User: A phenylalanine near the C-terminus of the YjcQ protein sits between two helices of a minibinder. What does the surface around it want from a binder?

Target: MAKDDYFKIVYVILKELYGCRKANQRIDLEAISPKRFNVEAGYLLSILEELLENGYVKGFIVKYSKTGKYVMNLEEIEITMNGIEYLQENSKMKQIYEMAKEIKDFIPGM

Starting binder: SEEEEEEEDAELERILAEENPNNIAYFLLRFVMRKERLEREGASEGAKRRLRRRELRAVRRIAEHFAERYGEEAGRRVYRRARAIFQ

Predicted structure:
């Protein structure tokens, strides 16, 4: 389950946000929640941070404190035009998925 | 920075020790996203070269891991596949 979730999580986040943008509606955060993906909240936050830093999403802030990093204004999350383009042109995602499959073939019991 | 590279190396070693194919793939996906960001922002050629060196370093280390564990053919196939991501 967790092994296949990286690419699905990114895809689902961007697809949900794109749908919201087309409908001119804000995202229901449950649709992209740690519970929805069955992952730890810290893991999801790291994915969101990477999407933000690389310009695929916008509207929220990741801050660092002595106790770690946290997110502010996540309910304001929106997909950017670059995120939409990435979602629609995902040949690199396919190549990355194919690499994961090839590696899986080398590992016994996979 | 040097500290960022050390942290990156340590993260990759933990990921390789687990041998989880999706975590390895996710590690490389982050380079793809960062590279596209630098292109959009019109980053300097120096910044692009530094990111390129870090990606190649990661690709070589991943391939080396599989060559050591599963033989030279496995390493070569992983290397070719990983390099194709960044073509």
């Amino acid at each position: 389950m967790a092994k296949d979730d990286y690419f699905k999580i990114v895809y689902v986040i961007l697809k949900e946000l794109y749908g919201c943008r087309k409908a001119n509606q804000r995202i229901d955060l449950e649709a992209i929640s740690p519970k929805r993906f069955n992952v730890e909240a810290g893991y999801l936050l790291s994915i969101l941070e990477e999407l933000l830093e690389n310009g695929y999403v916008k509207g929220f802030i990741v801050k660092y404190s002595k106790t770690g990093k946290y997110v502010m204004n996540l309910e304001e999350i929106e997909i950017t035009m670059n995120g939409i383009e990435y979602l629609q042109e995902n040949s690199k995602m396919k190549q990355i998925y194919e690499m994961a499959k090839e590696i899986k073939d080398f590992i016994p019991g996979m | 920075s040097e500290e960022e590279e050390e942290e990156e190396d340590a993260e990759l070693e933990r990921i390789l020790a687990e041998e989880n194919p999706n975590n390895i793939a996710y590690f490389l996906l982050r380079f793809v996203m960062r590279k596209e960001r630098l292109e959009r922002e019109g980053a300097s050629e120096g910044a692009k070269r530094r990111l390129r060196r870090r990606e190649l370093r990661a690709v070589r280390r991943i391939a080396e891991h599989f060559a050591e564990r599963y033989g030279e053919e496995a390493g070569r196939r992983v290397y070719r596949r990983a390099r194709a991501i960044f073509q």

Model: The site is largely nonpolar, with polar edges, and the binder's second, third and fourth helices lie against it. All structures and outcomes here are computed, so they are plausible but unconfirmed by measurement.

User: Binder Tyr26 touches target Tyr6, and binder Ile85 rests on target Gln95, Ile96 and Met99. What about p.Tyr26Met with p.Ile85Lys?

Model: The calculation disfavors this candidate and finds no reliable pose. A charged lysine may suit that mostly greasy patch poorly.

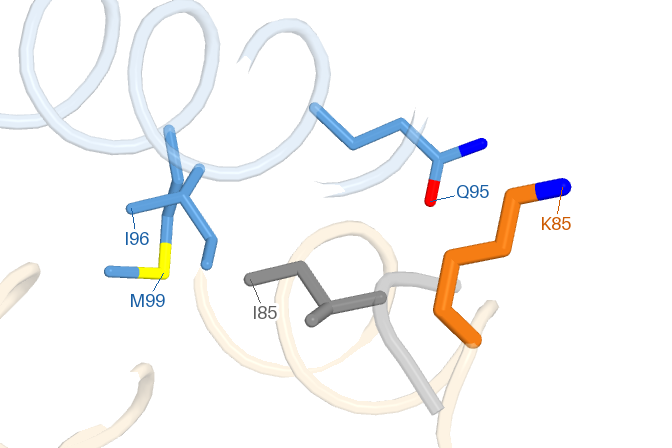
Overlaid on the earlier pose, p.Ile85Lys appears with the old side chain gray, the new orange, and target Gln95, Ile96 and Met99 blue. Each close-up shows one of several predicted models, with close polar atoms joined by dashes; the description keeps to bonds found in a majority of the models.

User: And p.Tyr26Met with p.Arg77Val? The arginine lies against target Phe106 and Glu102, forming a salt bridge with the latter.

Model: This scores level with the start, which remains the working design. Methionine still meets target Tyr6, and valine keeps the packing without the bridge. That points to lysine as the earlier problem.

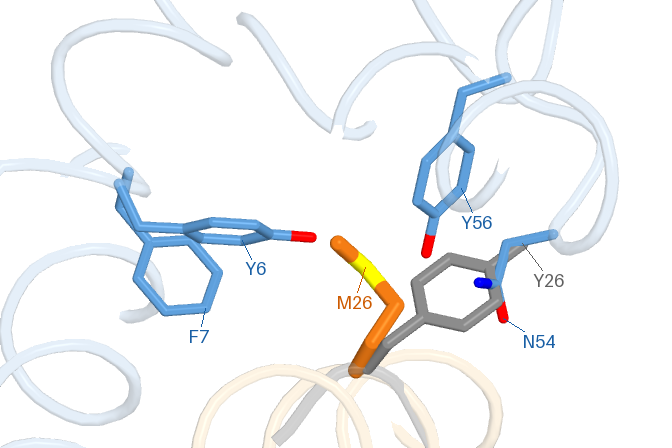
Here p.Tyr26Met appears near target Tyr6 and Phe7, with the old binder overlaid on the new pose.

User: Binder Ala25 touches target Phe7, while binder Arg40 touches target Asn82 and hydrogen-bonds to the target's Asn54 backbone. What do p.Ala25Ser and p.Arg40Glu do?

Model: The ranking hardly moves. Serine bonds to the backbone of target Ala100, while glutamate finds no steady partner, so a gain may offset a loss.

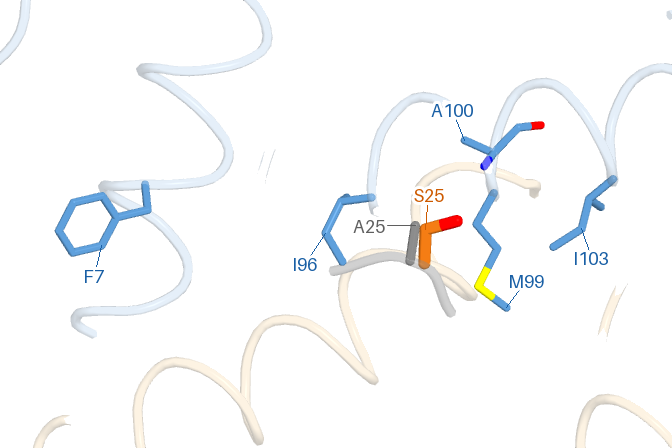
The mutation p.Ala25Ser is shown with target Phe7 and Ala100.

User: How about p.Glu19Pro, where the binder's loop grazes target Ile107 and Met110, with p.Ile85Thr at the target's Ile96 patch?

Model: It scores below the working design, with no dependable placement. Both replacements of binder Ile85 are more polar, hinting that its hydrocarbon matters, though proline could also distort the loop.

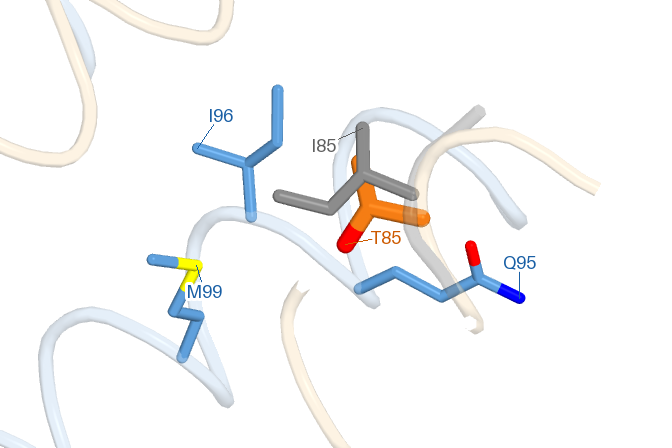
Target Gln95, Ile96 and Met99 accompany p.Ile85Thr.

User: Binder Phe66 leans on target Ile103, and binder Ala84 brushes target Gln95. What of p.Phe66Val and p.Ala84Leu?

Model: A weaker binder is expected, and its pose is uncertain. Losing the ring may leave a hollow, or leucine may crowd its neighbors.

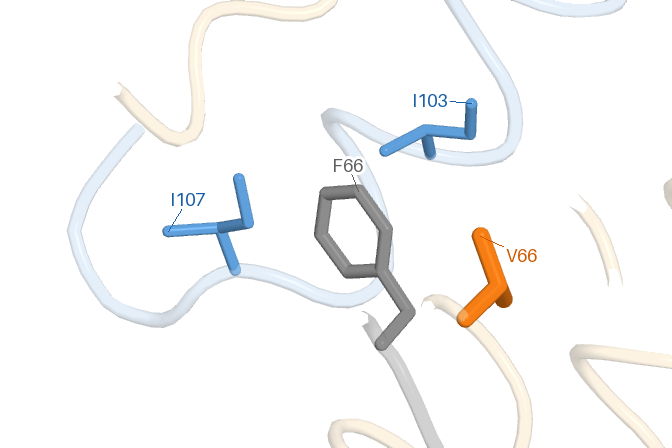
This view shows p.Phe66Val beside target Ile103 and Ile107.

User: Consider p.Leu29Phe with p.Arg81His. The leucine nestles against target Phe7, Met93 and Ile96; the arginine touches target Glu98 and Met99 and pairs with Glu102.

Model: The result is roughly a tie. The model cannot place this candidate confidently, so contacts offer no explanation.

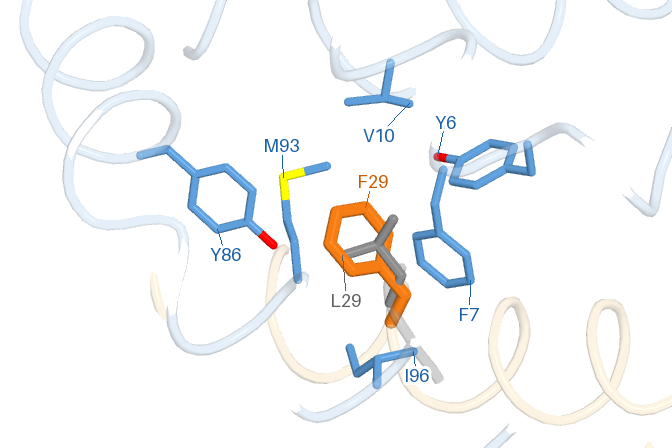
Target Phe7, Met93 and Ile96 surround p.Leu29Phe.

User: What if p.Arg81Glu replaces that same arginine, alongside p.Glu36Phe, where the binder skims target Tyr56 and Lys92?

Model: The pair is disfavored, leaving the pose unresolved. The new glutamate might repel target Glu102, but the added ring could also be responsible.

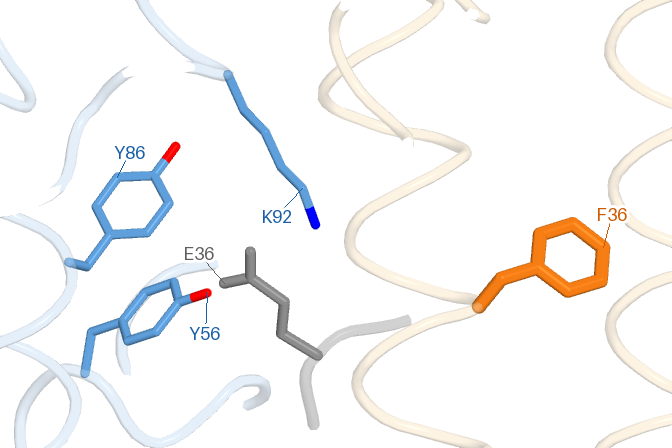
Overlaid on the earlier pose, p.Glu36Phe appears with target Tyr56, Tyr86 and Lys92.

User: Binder Asn22 lightly touches target Asp4, Asp5, Phe7 and Ala100. How does p.Asn22Phe fare with p.Leu29Trp, in the pocket by target Phe7?

Model: It scores about the same. Phenylalanine reaches target Lys8, and tryptophan keeps the leucine's partners, suggesting room for a large nonpolar group.

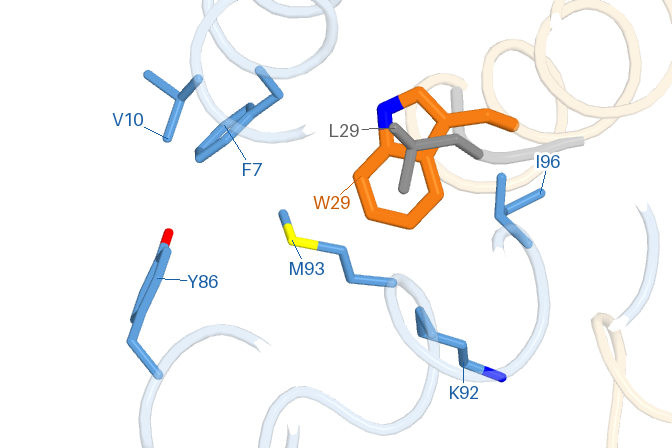
The mutation p.Leu29Trp is drawn among target Phe7, Met93 and Ile96.

User: And p.Glu19Tyr, in the loop near target Ile107, with p.Ala74Gln, where alanine meets target Phe106?

Model: This scores below the working design and lacks a trustworthy pose. Glutamine may be too large beside the target's ring, although neither mutation is isolated.

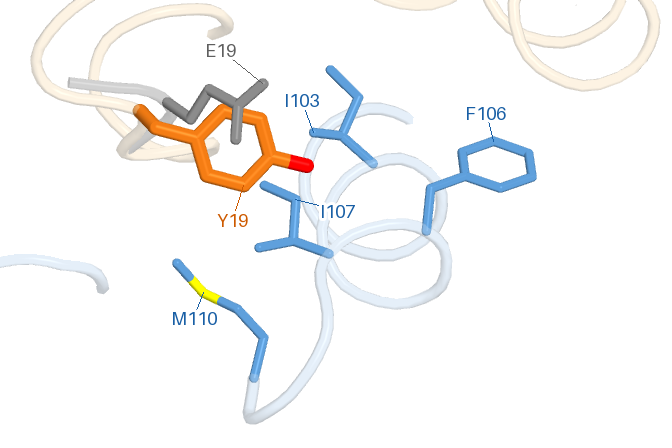
Overlaid on the earlier pose, p.Glu19Tyr appears near target Ile107 and Met110.

User: Binder Tyr70 rests on target Phe106 and Ile107. What about p.Tyr70Val with p.Leu29Lys in the target's Phe7 pocket?

Model: It is expected to bind more weakly, and no clear arrangement emerges. Burying lysine's charge is a plausible cost, as is losing the tyrosine's reach.

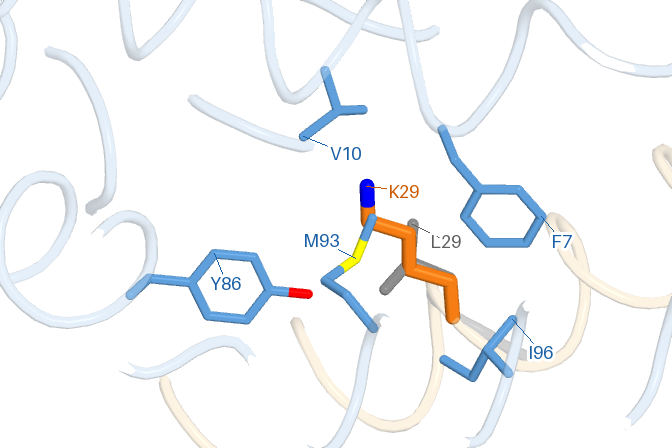
Target Phe7, Val10 and Ile96 frame p.Leu29Lys, overlaid on the earlier pose.

User: Binder Pro21 contacts target Ala100, Ile103, Lys104, Ile107 and Met110; binder Arg34 just reaches target Asn54. What follows from p.Pro21Ile and p.Arg34Asn?

Model: The calculation has no real preference. Both positions keep their partners, and binder Glu19 settles against target Ile107. Isoleucine apparently supplies a nonpolar surface much as proline does.

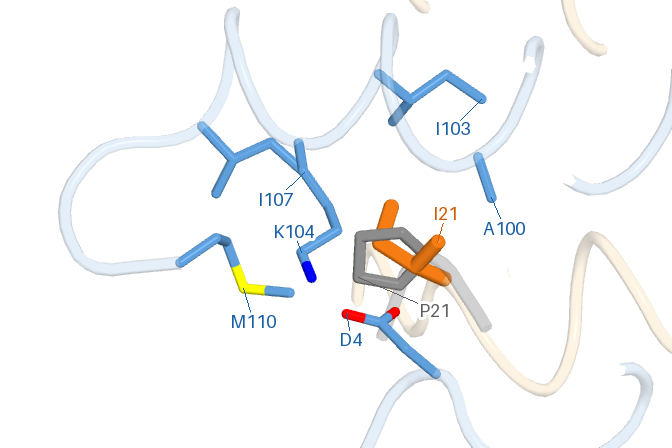
Here p.Pro21Ile is shown with target Ile103, Ile107 and Met110.

User: Take p.Leu29Met, again by target Phe7, with p.Met33Phe, where methionine spans target Glu50, Asn54 and Tyr56.

Model: It comes out about even, so the start remains the working design. Binder Met29 touches target Tyr6, Phe7 and Ile96, while binder Phe33 trades the old partners for target Tyr6, perhaps an equal exchange.

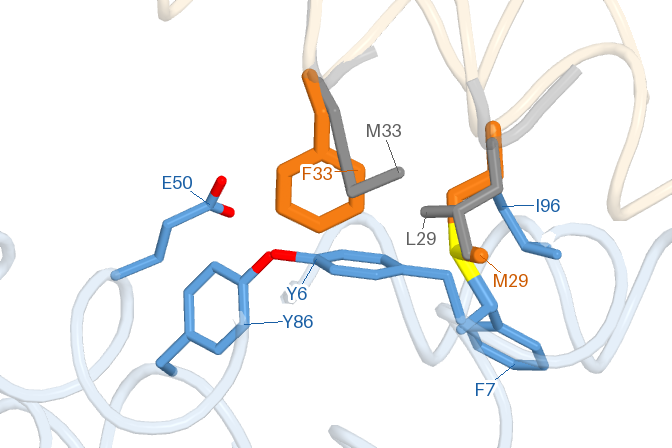
With the old binder overlaid on the new pose, p.Leu29Met and p.Met33Phe appear near target Tyr6, Phe7 and Glu50.

User: What about p.Asn22Gly, at the light contact near target Asp4, with p.Tyr70Arg, replacing the ring against target Phe106 and Ile107?

Model: This candidate is favored and becomes the working design. Arginine hydrogen-bonds to the backbone of target Phe106, glycine only grazes the target, and binder Tyr26 and Leu29 gain target Val10. The new bond or a closer fit of the second helix could explain it.

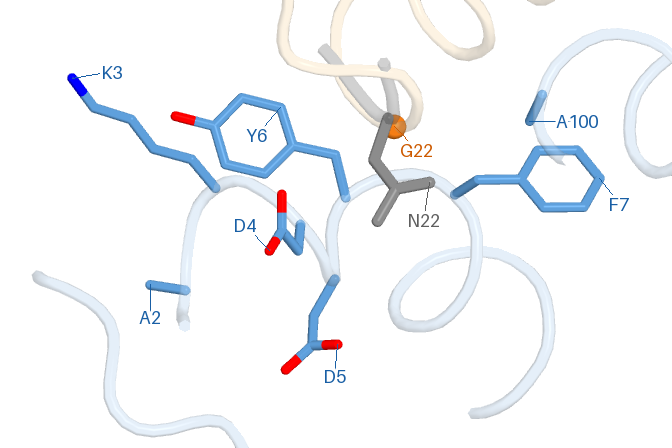
Target Lys3, Asp4, Tyr6 and Phe7 are drawn around p.Asn22Gly.

User: Binder Asn20 lies against target Lys3 and Asp4, and binder Ile24 against target Ile103. What happens on adding p.Asn20Ser and p.Ile24Lys?

Model: The score is essentially unchanged, and neither is kept. Serine brushes target Asp4, and lysine meets target Phe106. Elsewhere, new contacts with target Tyr86 may balance packing lost at target Met99, Ala100 and Met110.

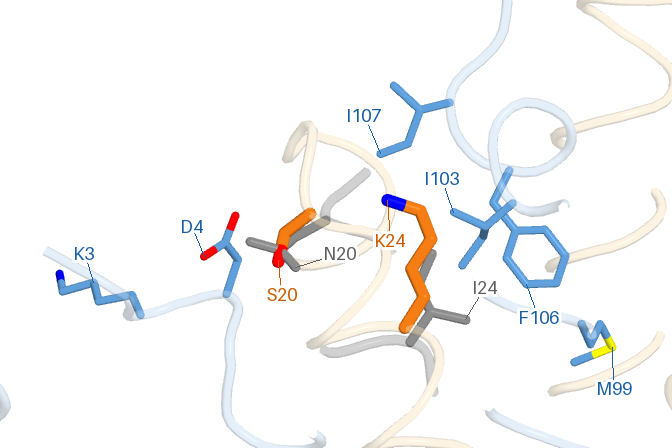
Both p.Asn20Ser and p.Ile24Lys appear with target Asp4, Ile103 and Phe106.

User: And p.Glu6Ala with p.Ile15Val, in the binder's first helix? Neither original residue steadily touches the target.

Model: The pair scores above the working design and is carried forward. Neither new residue makes steady contact, and binder Arg34 loses a backbone hydrogen bond to target Asn54. The contacts do not explain this gain.

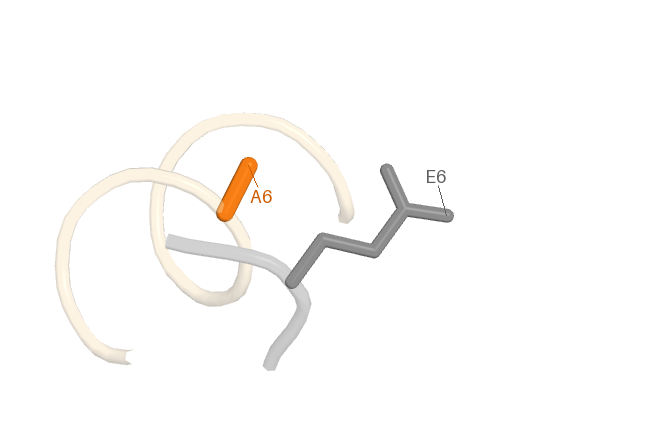
The mutation p.Glu6Ala is shown with no target residue near enough to draw.

User: Binder Val32 now touches target Tyr86 and Lys92. Binder Arg37 lies against target Glu53 and Asn54, bonding to the former's backbone. What about p.Val32Leu and p.Arg37Lys?

Model: This is expected to be a much stronger binder, and both mutations stay. Leucine additionally reaches target Ile96, while lysine preserves the arginine's contacts. Binder Met33 and Arg70 gain packing against target Tyr86 and Phe106 respectively, and binder Arg40 hydrogen-bonds to target Tyr56. Fuller nonpolar packing is a likely reason, though credit belongs to the pair.

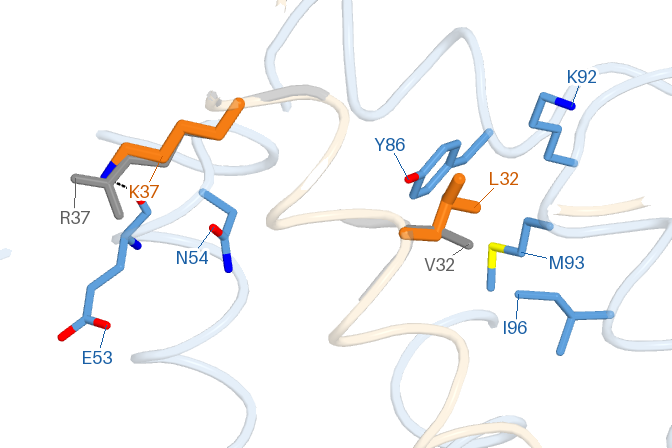
Target Glu53, Asn54, Tyr86 and Ile96 accompany p.Val32Leu and p.Arg37Lys.

User: Which design is best overall?

Model: That candidate, which scores far above the start and has a confidently predicted interface. It carries p.Glu6Ala, p.Ile15Val, p.Asn22Gly, p.Val32Leu, p.Arg37Lys and p.Tyr70Arg.

Final binder: SEEEEAEEDAELERVLAEENPGNIAYFLLRFLMRKEKLEREGASEGAKRRLRRRELRAVRRIAEHFAERRGEEAGRRVYRRARAIFQ

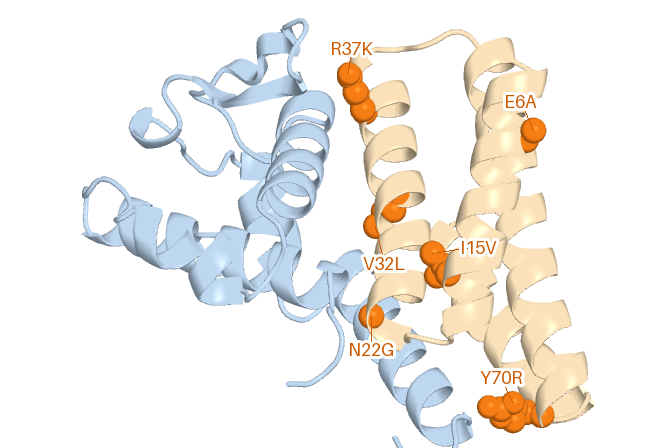
The final complex shows the target pale blue, the binder pale orange and the changed side chains as orange spheres.

User: So what does this target want?

Model: The predictions favor a nonpolar face on the binder's second helix: Pro21, Tyr26, Leu29, Leu32 and Met33 covering target Ile103, Phe7, Val10, Ile96 and Tyr86. Binder positions 21, 26 and 29 appear to accept other hydrophobic side chains. At the edges, they favor long hydrogen-bond donors, with binder Lys37, Arg40 and Arg70 reaching the target's backbone, alongside a small Gly22.

They also favor keeping binder Phe66 bulky, Ala74 small beside target Phe106, and Ile85 nonpolar. Charge at binder position 29 or 85, or an acid at 81 facing target Glu102, looks best avoided, although all these lessons rest on paired mutations.